# Editing a nanobody against a DUF1330 protein

The target was a DUF1330 domain-containing protein from Alphaproteobacteria, possibly a single domain of a longer chain.

Target sequence: MFHMLTCFDLKPGTEIGAFRSSYSDFVKYMQSINLVEGTGPIGERQSDTAMDTDGERDHSFFVIMSFKDRAQVDEAVALLYAHDGPSEVAHKAVYWKVENPVFICWQDLD

Starting nanobody: QVQLQESGGGLVQPGGSLRLSCAASGTIFSRYETGWYRQAPGKERELVASIYGTGYIDYAESVEGRFTISRDNVKNTLYLQMNSLKPEDTAMYYCRDGRDKSWGQGTQVTVSS

This is the structural model for those sequences.
């Protein structure tokens, strides 16, 4: 499996409930066209625990999206960069709400 | 510390054009999301256009096809080219650095016959 962690904030005036709804719709659409395998839960940073040791990032929210393999994620990215069709409507509803996203990608080791 | 300075606002007739600039120090626009917001009198500040660290660009529906966001990574400057301006575009326009969550002081755009 291939995974993408998104570290993000919400744009000024955006509520997490609105983001959650749009994100769910986006993932469901991308699953329906076989370009996403799944998603983990949306998480909120717990910066006051001793195990939160990263001094570089201050994002409030985190979510992991998962793909079958590198080819699936590359196809998904290519589709979204075309800015066209139903995927663009669903994708814009998500990224219009996020601020300063950082992506960290990895593939499962065998 | 991040400092953002907008310029290029003014009074323009409907159908006219303006180019806004935002010069930055203390941040690197090419690495992080940056964008333009606007606030009309009595309204909330709204996102107009964003350019992400990846180079992905998007616009509010109300300005799509008329406005173009760009950046000059050498000058560390963000631009908003505004064409086919309408009275509804009248607002204070702000540059925002999404990483540091910084605002500029704003530049006024007034579209009036």
């Amino acid at each position: 499996m291939f995974h993408m962690l998104t570290c993000f904030d919400l744009k000024p005036g955006t509520e997490i409930g609105a983001f959650r709804s749009s994100y769910s719709d986006f993932v469901k659409y991308m699953q329906s066209i076989n370009l996403v395998e799944g998603t983990g839960p949306i998480g909120e940073r717990q910066s006051d625990t001793a195990m939160d040791t990263d001094g570089e990032r201050d994002h409030s929210f985190f979510v992991i999206m998962s793909f079958k393999d590198r080819a699936q994620v590359d196809e998904a990215v290519a589709l979204l960069y075309a800015h066209d069709g139903p995927s663009e409507v669903a994708h814009k509803a998500v990224y219009w709400k996020v601020e300063n996203p950082v992506f960290i990608c990895w593939q499962d080791l065998d | 510390q991040v400092q953002l300075q907008e310029s290029g606002g003014g009074l323009v007739q409907p159908g006219g054009s303006l180019r806004l600039s935002c010069a930055a120090s203390g941040t690197i626009f090419s690495r992080y999301e940056t964008g333009w917001y606007r606030q009309a009198p009595g309204k909330e500040r709204e996102l107009v256009a964003s350019i992400y660290g990846t180079g992905y660009i998007d616009y509010a529906e109300s300005v799509e096809g008329r406005f173009t966001i760009s950046r000059d990574n050498v000058k560390n400057t963000l631009y908003l080219q505004m064409n086919s301006l309408k009275p509804e575009d009248t607002a204070m326009y702000y540059c925002r650095d999404g990483r540091d969550k910084s605002w500029g002081q704003g530049t006024q755009v007034t579209v009036s016959s």

The site combined a helical surface (including Lys92, Tyr95 and Trp96) with loops bearing Asp9, Lys11, Pro12, His83 and the stretch from Val98 to Pro101. Numbering ran sequentially along each chain, without an antibody scheme.

All structures and effects described here were computed, and none was measured. Each variant was built on and compared with the template, the best design up to that point. Edited residues always belonged to the binder.

## Valine in place of Gly53

Gly53, in CDR2, had no steady contact with the target. The predicted effect of valine was to leave binding about as it was, and the template stayed. Valine found no lasting partner either, while the neighbouring Tyr52 lost its hydrogen bonds to the target.

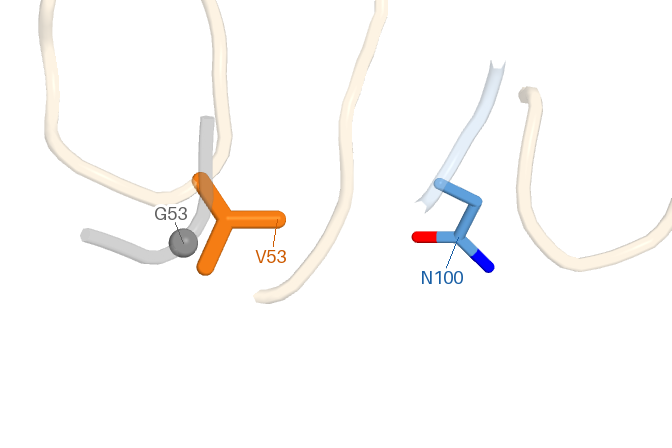
Valine in place of Gly53 near target Asn100, with the old side chain gray, the new one orange and target residues blue. Throughout, dashed lines are the polar contacts of just the one model drawn; the text counts only contacts that most of the models share.

## Phenylalanine in place of Tyr52, threonine in place of Tyr59

In CDR2, Tyr52 hydrogen-bonded to target Lys11 and the Tyr95 backbone and rested against Pro101. The backbone of Tyr59 bonded to target Lys92. With these edits, the binder was predicted to grip the target worse, and both were dropped. No reliable pose emerged, so the loss could not be traced to either.

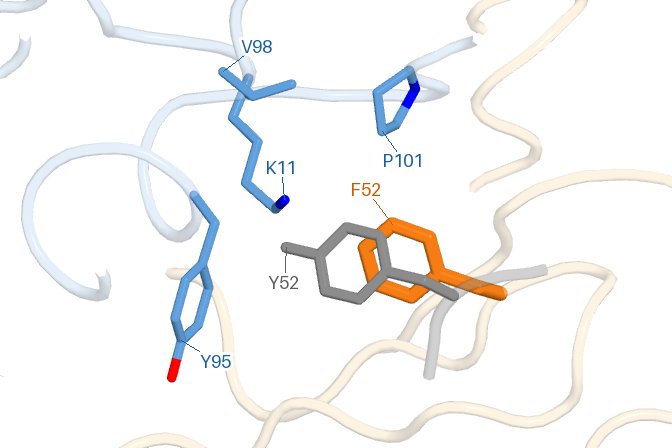
Phenylalanine in place of Tyr52, with target Lys11, Tyr95, Val98 and Pro101.

## Phenylalanine in place of Tyr52, valine in place of Gly53

This variant removed the hydrogen-bonding hydroxyl of Tyr52 and added a side chain at the unengaged Gly53. Predicted affinity rose, and it became the template. Phe52 lay against target Tyr95 and Trp96, and Val53 reached Pro101. Since valine alone had been neutral, the edits may have cooperated, forming a nonpolar patch suited to those rings.

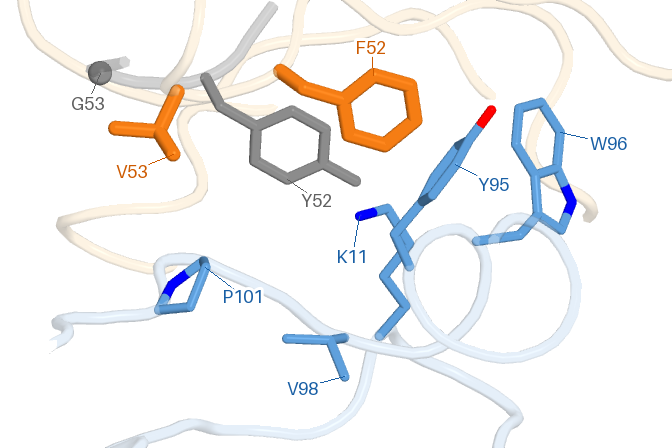
Phenylalanine in place of Tyr52 and valine in place of Gly53, with target Lys11, Tyr95, Trp96 and Pro101.

## Proline in place of Ile57, threonine in place of Tyr59, tyrosine in place of Asp100

Neither Ile57 in CDR2 nor Asp100 in CDR3 touched the target steadily, and Tyr59 held target Lys92 through its backbone. The modelled interaction gained greatly in strength, and all three edits were carried forward. Thr59 kept the backbone bond, while Pro57 and Tyr100 made no lasting contact. The contacts did not explain the gain, although proline might have stiffened CDR2.

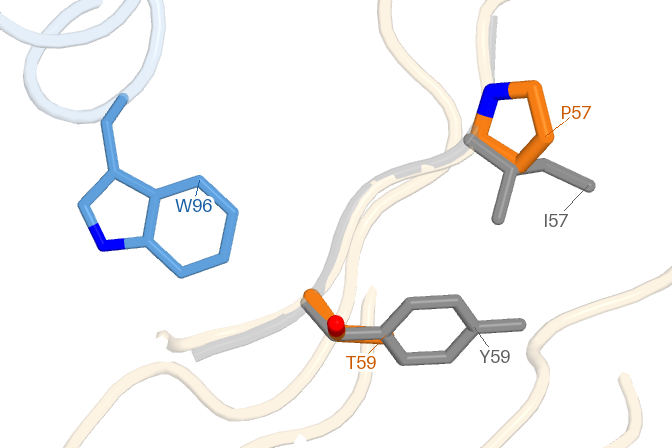
Threonine in place of Tyr59 and proline in place of Ile57, with target Trp96.

## Tyrosine in place of Phe52

This edit restored the hydroxyl to a ring that sat against target Tyr95 and Trp96. It was predicted to weaken binding and was not kept. Tyr52 retained Tyr95 but lost Trp96. Binder Val53 also left target Pro101, and binder Glu33 lost its hydrogen bond to the target's Asn100 backbone. In this template, a polar tip apparently fitted the aromatic patch less well.

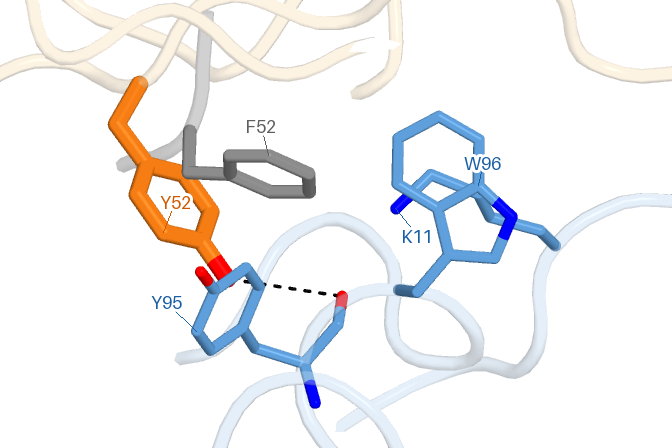
Tyrosine in place of Phe52, with target Lys11, Tyr95 and Trp96.

## Glutamate in place of Arg99

Arg99, in CDR3, formed a salt bridge with the target's Asp58 and leaned on its Asn100. With glutamate, the modelled grip was far worse, so arginine stayed. The new residue had no steady partner, and binder Phe52 and Val53 slipped off target Trp96 and Pro101. Reversing the charge probably turned attraction to the acidic target loop into repulsion.

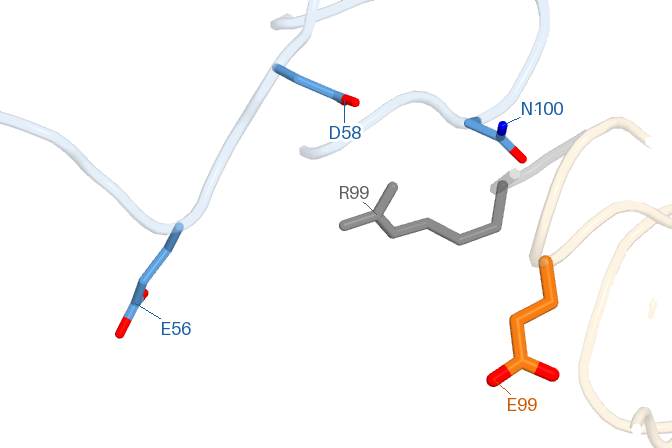
Glutamate in place of Arg99, with target Glu56, Asp58 and Asn100.

## Leucine in place of Tyr56, histidine in place of Gly98

Tyr56 in CDR2 rested on target His83, while Gly98 in CDR3 only grazed target Glu99 and Asn100. Predicted affinity fell steeply, and the template stood. Leu56 still met His83, and His98 pressed against target Lys11 and Glu99, but the binder's contacts from Phe52 to Trp96 and Val53 to Pro101 disappeared. Either added bulk at 98 or the missing ring at 56 could have shifted the fit.

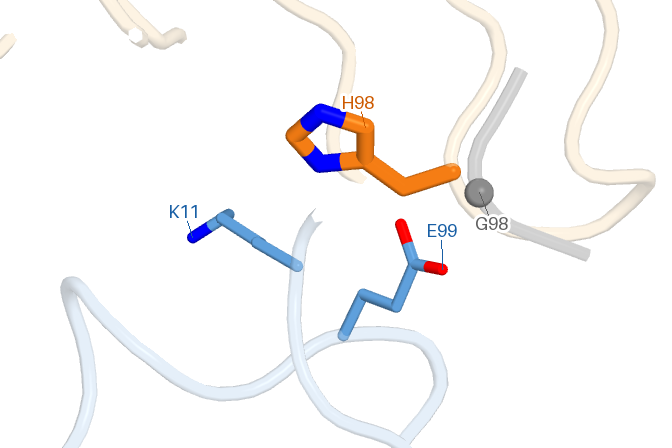
Histidine in place of Gly98, with target Lys11 and Glu99.

## Tyrosine in place of Thr59

Thr59 bonded to target Lys92 through its backbone, and this edit brought back the original residue. The computed interaction lost strength against the template, so threonine stayed. The backbone bond survived, but binder Asp58 now touched target Trp96 and Phe52 no longer did. The smaller residue seemed to help seat CDR2 indirectly, which may explain part of the earlier three-edit gain.

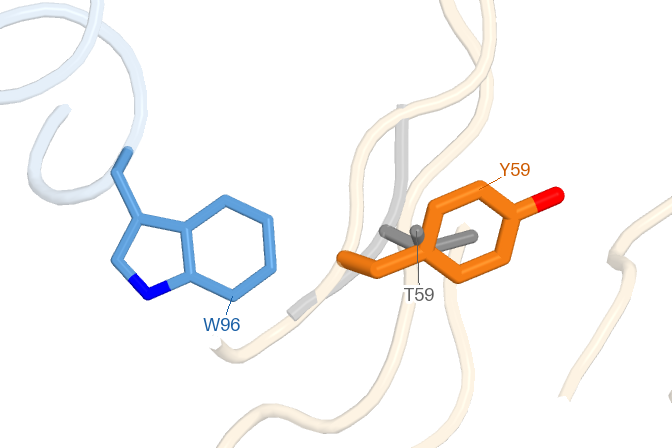
Tyrosine in place of Thr59, with target Trp96.

## Histidine in place of Arg96, leucine in place of Gly98

Arg96, in CDR3, lay against target Pro12 and formed a salt bridge with Glu99, a residue that binder Gly98 merely brushed. The edits were predicted to weaken binding greatly and were discarded. The complex had no dependable pose. Histidine, shorter and mostly uncharged, would be a poor substitute in the salt bridge, though leucine might also have crowded the loop.

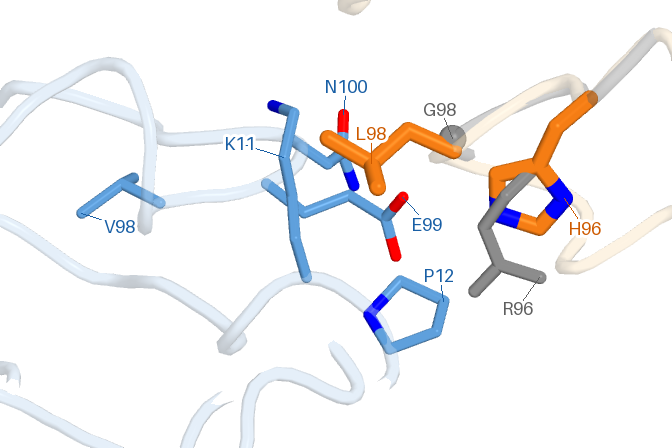
Histidine in place of Arg96 and leucine in place of Gly98, overlaid on the template's pose, with target Lys11, Pro12, Glu99 and Asn100.

## Tyrosine in place of both Asp58 and Arg96

The binder's Asp58, in CDR2, sat near target Glu88, paired with Lys92 and hydrogen-bonded to Tyr95. Arg96 paired with target Glu99. With two tyrosines, the binder was expected to hold the target far less well, and neither was kept. Its placement was uncertain. Neutral rings could sustain neither salt bridge, a plausible cause that could not be divided between the edits.

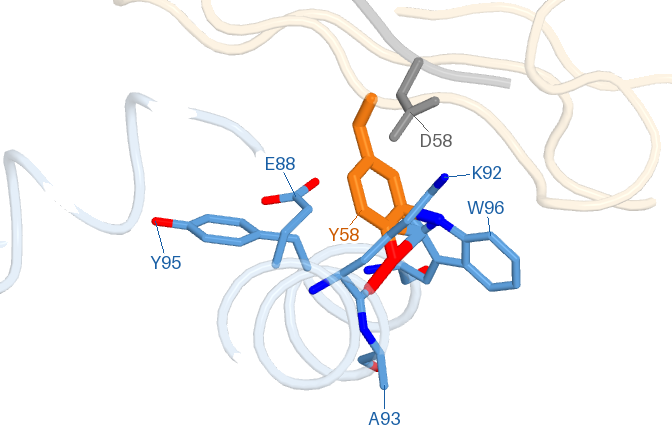
Tyrosine in place of Asp58, with target Glu88, Lys92, Tyr95 and Trp96.

## Alanine in place of Glu33, serine in place of Thr59, aspartate in place of Arg96

Glu33, in CDR1, formed a salt bridge with target Lys11 and a hydrogen bond to the Asn100 backbone. Thr59 held target Lys92, and Arg96 held Glu99. Computed affinity dropped sharply, leaving the template unchanged. No trustworthy pose was found. Alanine removed one charged partner and aspartate would have faced a like charge, so either could have contributed; serine's effect was unknown.

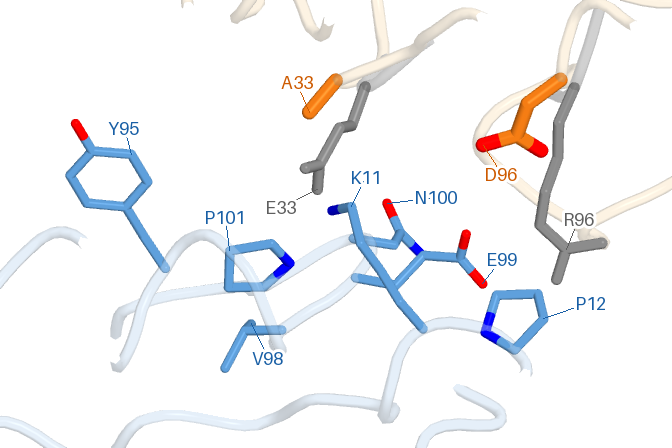
Alanine in place of Glu33 and aspartate in place of Arg96, overlaid on the template's pose, with target Lys11, Pro12, Glu99 and Asn100.

## Histidine in place of Tyr32, leucine in place of Arg99

Tyr32 in CDR1 skimmed target Asn100, while Arg99 touched both that residue and the target's Asp58. The predicted interaction was weaker than the template's, and the pair was set aside. His32 made no steady contact, and Leu99 only grazed Asn100. The lost salt bridge was a likely factor, consistent with the glutamate variant, although histidine may have shared the cost.

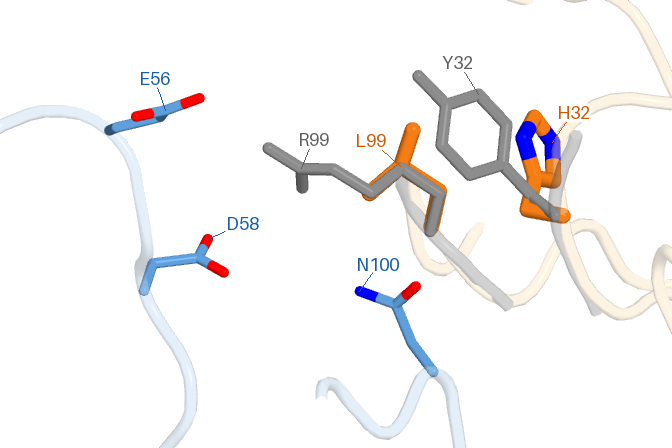
Leucine in place of Arg99 and histidine in place of Tyr32, with target Glu56, Asp58 and Asn100.

## Glycine in place of Ser50

Ser50, in CDR2, lightly touched target Lys11. Glycine was predicted to strengthen binding, and this variant became the template. Gly50 had no steady contact of its own, so the reason was not evident. Removing the side chain may have given Lys11 more room or let CDR2 settle closer.

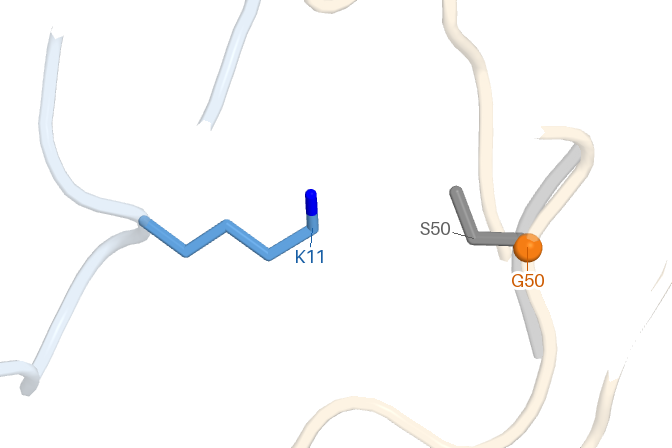
Glycine in place of Ser50, with target Lys11.

## Glutamate in place of Asp58, proline in place of Arg96

Binder Asp58 engaged target Lys92 and Tyr95, and Arg96 engaged Pro12 and Glu99. With these edits, the predicted grip was much poorer, and the template was retained. The pose could not be established. Glutamate preserved the charge at 58, whereas proline removed the charge at 96 and could have distorted the backbone, making it the likelier, though unproven, cause.

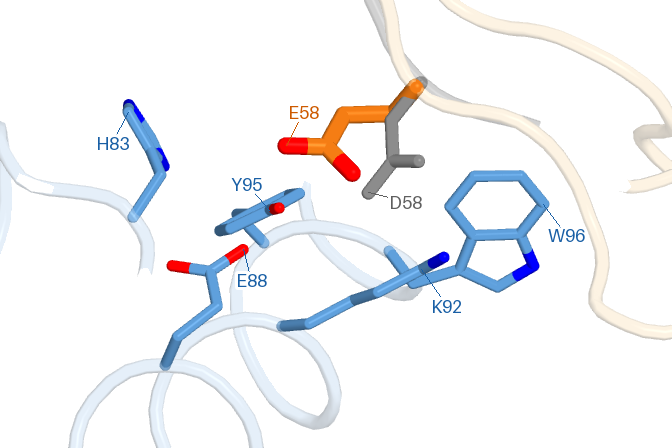
Glutamate in place of Asp58, overlaid on the template's pose, with target Glu88, Lys92, Tyr95 and Trp96.

## Lysine in place of Phe52

Phe52 lay against target Tyr95 and Trp96. With lysine, modelled affinity fell a long way, so phenylalanine stayed. Lys52 reached only Tyr95, while binder Val53 lost target Pro101 and binder Tyr56 lost Tyr95. A flexible, charged chain probably filled this patch poorly, and the nearby target Lys11 may have repelled it.

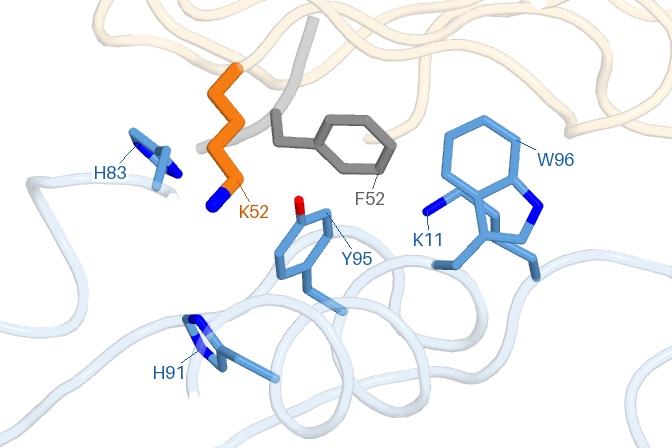
Lysine in place of Phe52, with target Lys11, Tyr95 and Trp96.

## Leucine in place of Val53, aspartate in place of Arg96, glutamine in place of Gly98

Val53 now nestled against target Pro101 and Phe103. Arg96 paired with target Glu99, which Gly98 touched only faintly. The interaction was predicted to lose much of its strength, and no edit was kept. Without a credible pose, charge reversal at 96 was a reasonable suspect, but the larger residues at 53 and 98 could not be judged separately.

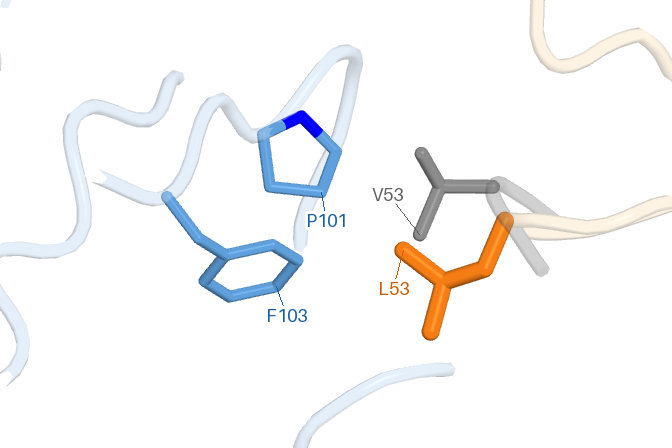
Leucine in place of Val53, overlaid on the template's pose, with target Pro101 and Phe103.

## Tyrosine in place of Phe52, leucine in place of Arg96

Phe52 contacted target Tyr95 and Trp96, and Arg96 contacted Pro12 and Glu99. These edits severely weakened predicted binding and were dropped. No clear pose remained. Tyrosine alone had cost less on an earlier template and had kept a pose, which suggested that losing the arginine added to the damage.

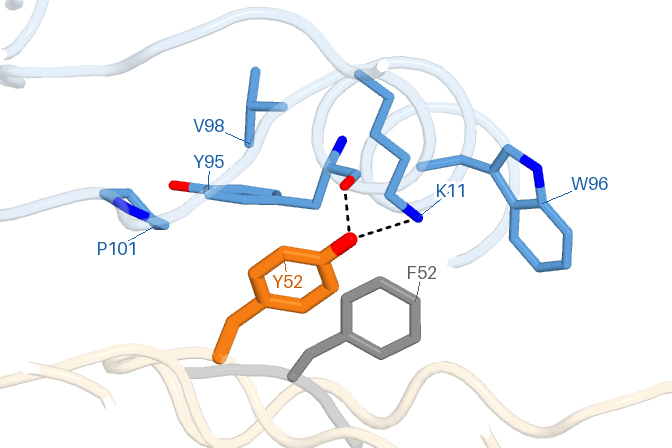
Tyrosine in place of Phe52, with target Lys11, Tyr95, Trp96 and Pro101.

## Lysine in place of Tyr56

Tyr56 rested on target His83 and Tyr95. With lysine, the binder was computed to grip far worse, and tyrosine stayed. Lys56 kept only His83. Binder Glu33 also lost its salt bridge to target Lys11, and binder Val53 and Thr54 came away from Pro101 and Tyr81, respectively. The broad ring probably braced CDR2 in a way that a slender chain could not.

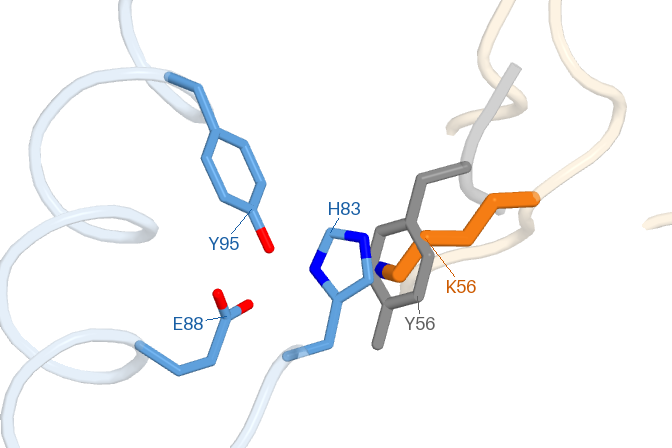
Lysine in place of Tyr56, with target His83, Glu88 and Tyr95.

## The resulting design

The best design was the variant that introduced Gly50, and it also carried Phe52, Val53, Pro57, Thr59 and Tyr100. Its predicted binding was far better than that of the starting nanobody, with a confidently modelled interface.

Final sequence: QVQLQESGGGLVQPGGSLRLSCAASGTIFSRYETGWYRQAPGKERELVAGIFVTGYPDTAESVEGRFTISRDNVKNTLYLQMNSLKPEDTAMYYCRDGRYKSWGQGTQVTVSS

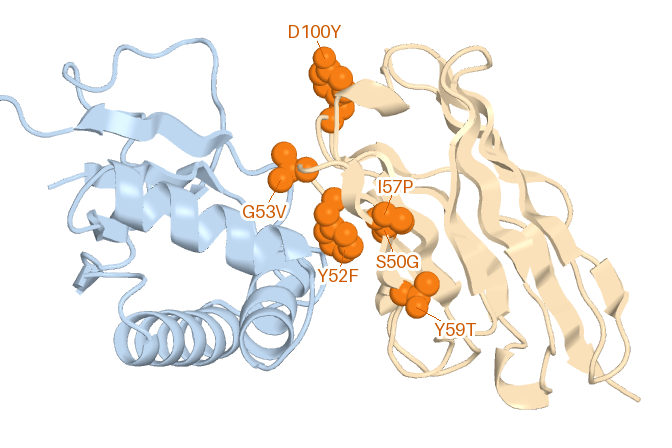
The whole final complex, with the target pale blue, the binder pale orange and side chains differing from the start as orange spheres.

## What this target wants from a binder

The predictions favored nonpolar and aromatic side chains in CDR2: phenylalanine at 52 against target Tyr95 and Trp96, valine at 53 against Pro101 and Phe103, and tyrosine at 56 against His83 and Tyr95. Small residues were preferred nearby, glycine at 50 and threonine at 59. Binder framework residues, never edited, covered target Pro12 (Tyr37, Trp103) and Trp96 (Leu47, Ala60).

Complementary charges surrounded this patch. Binder Glu33, Asp58, Arg96 and Lys101 paired with target Lys11, Lys92, Glu99 and Asp9, respectively, although none was tested alone. Every variant lacking Arg96 fared far worse, always alongside other edits. Arginine was also favored at binder position 99, even though its salt bridge was not among the final design's contacts.

The predictions argued against lysine at 52 or 56, tyrosine at 52 or 59 once CDR2 had been remodelled, and glutamate at 99. Less certainly, they also disfavored enlarging Gly98 or replacing Arg96.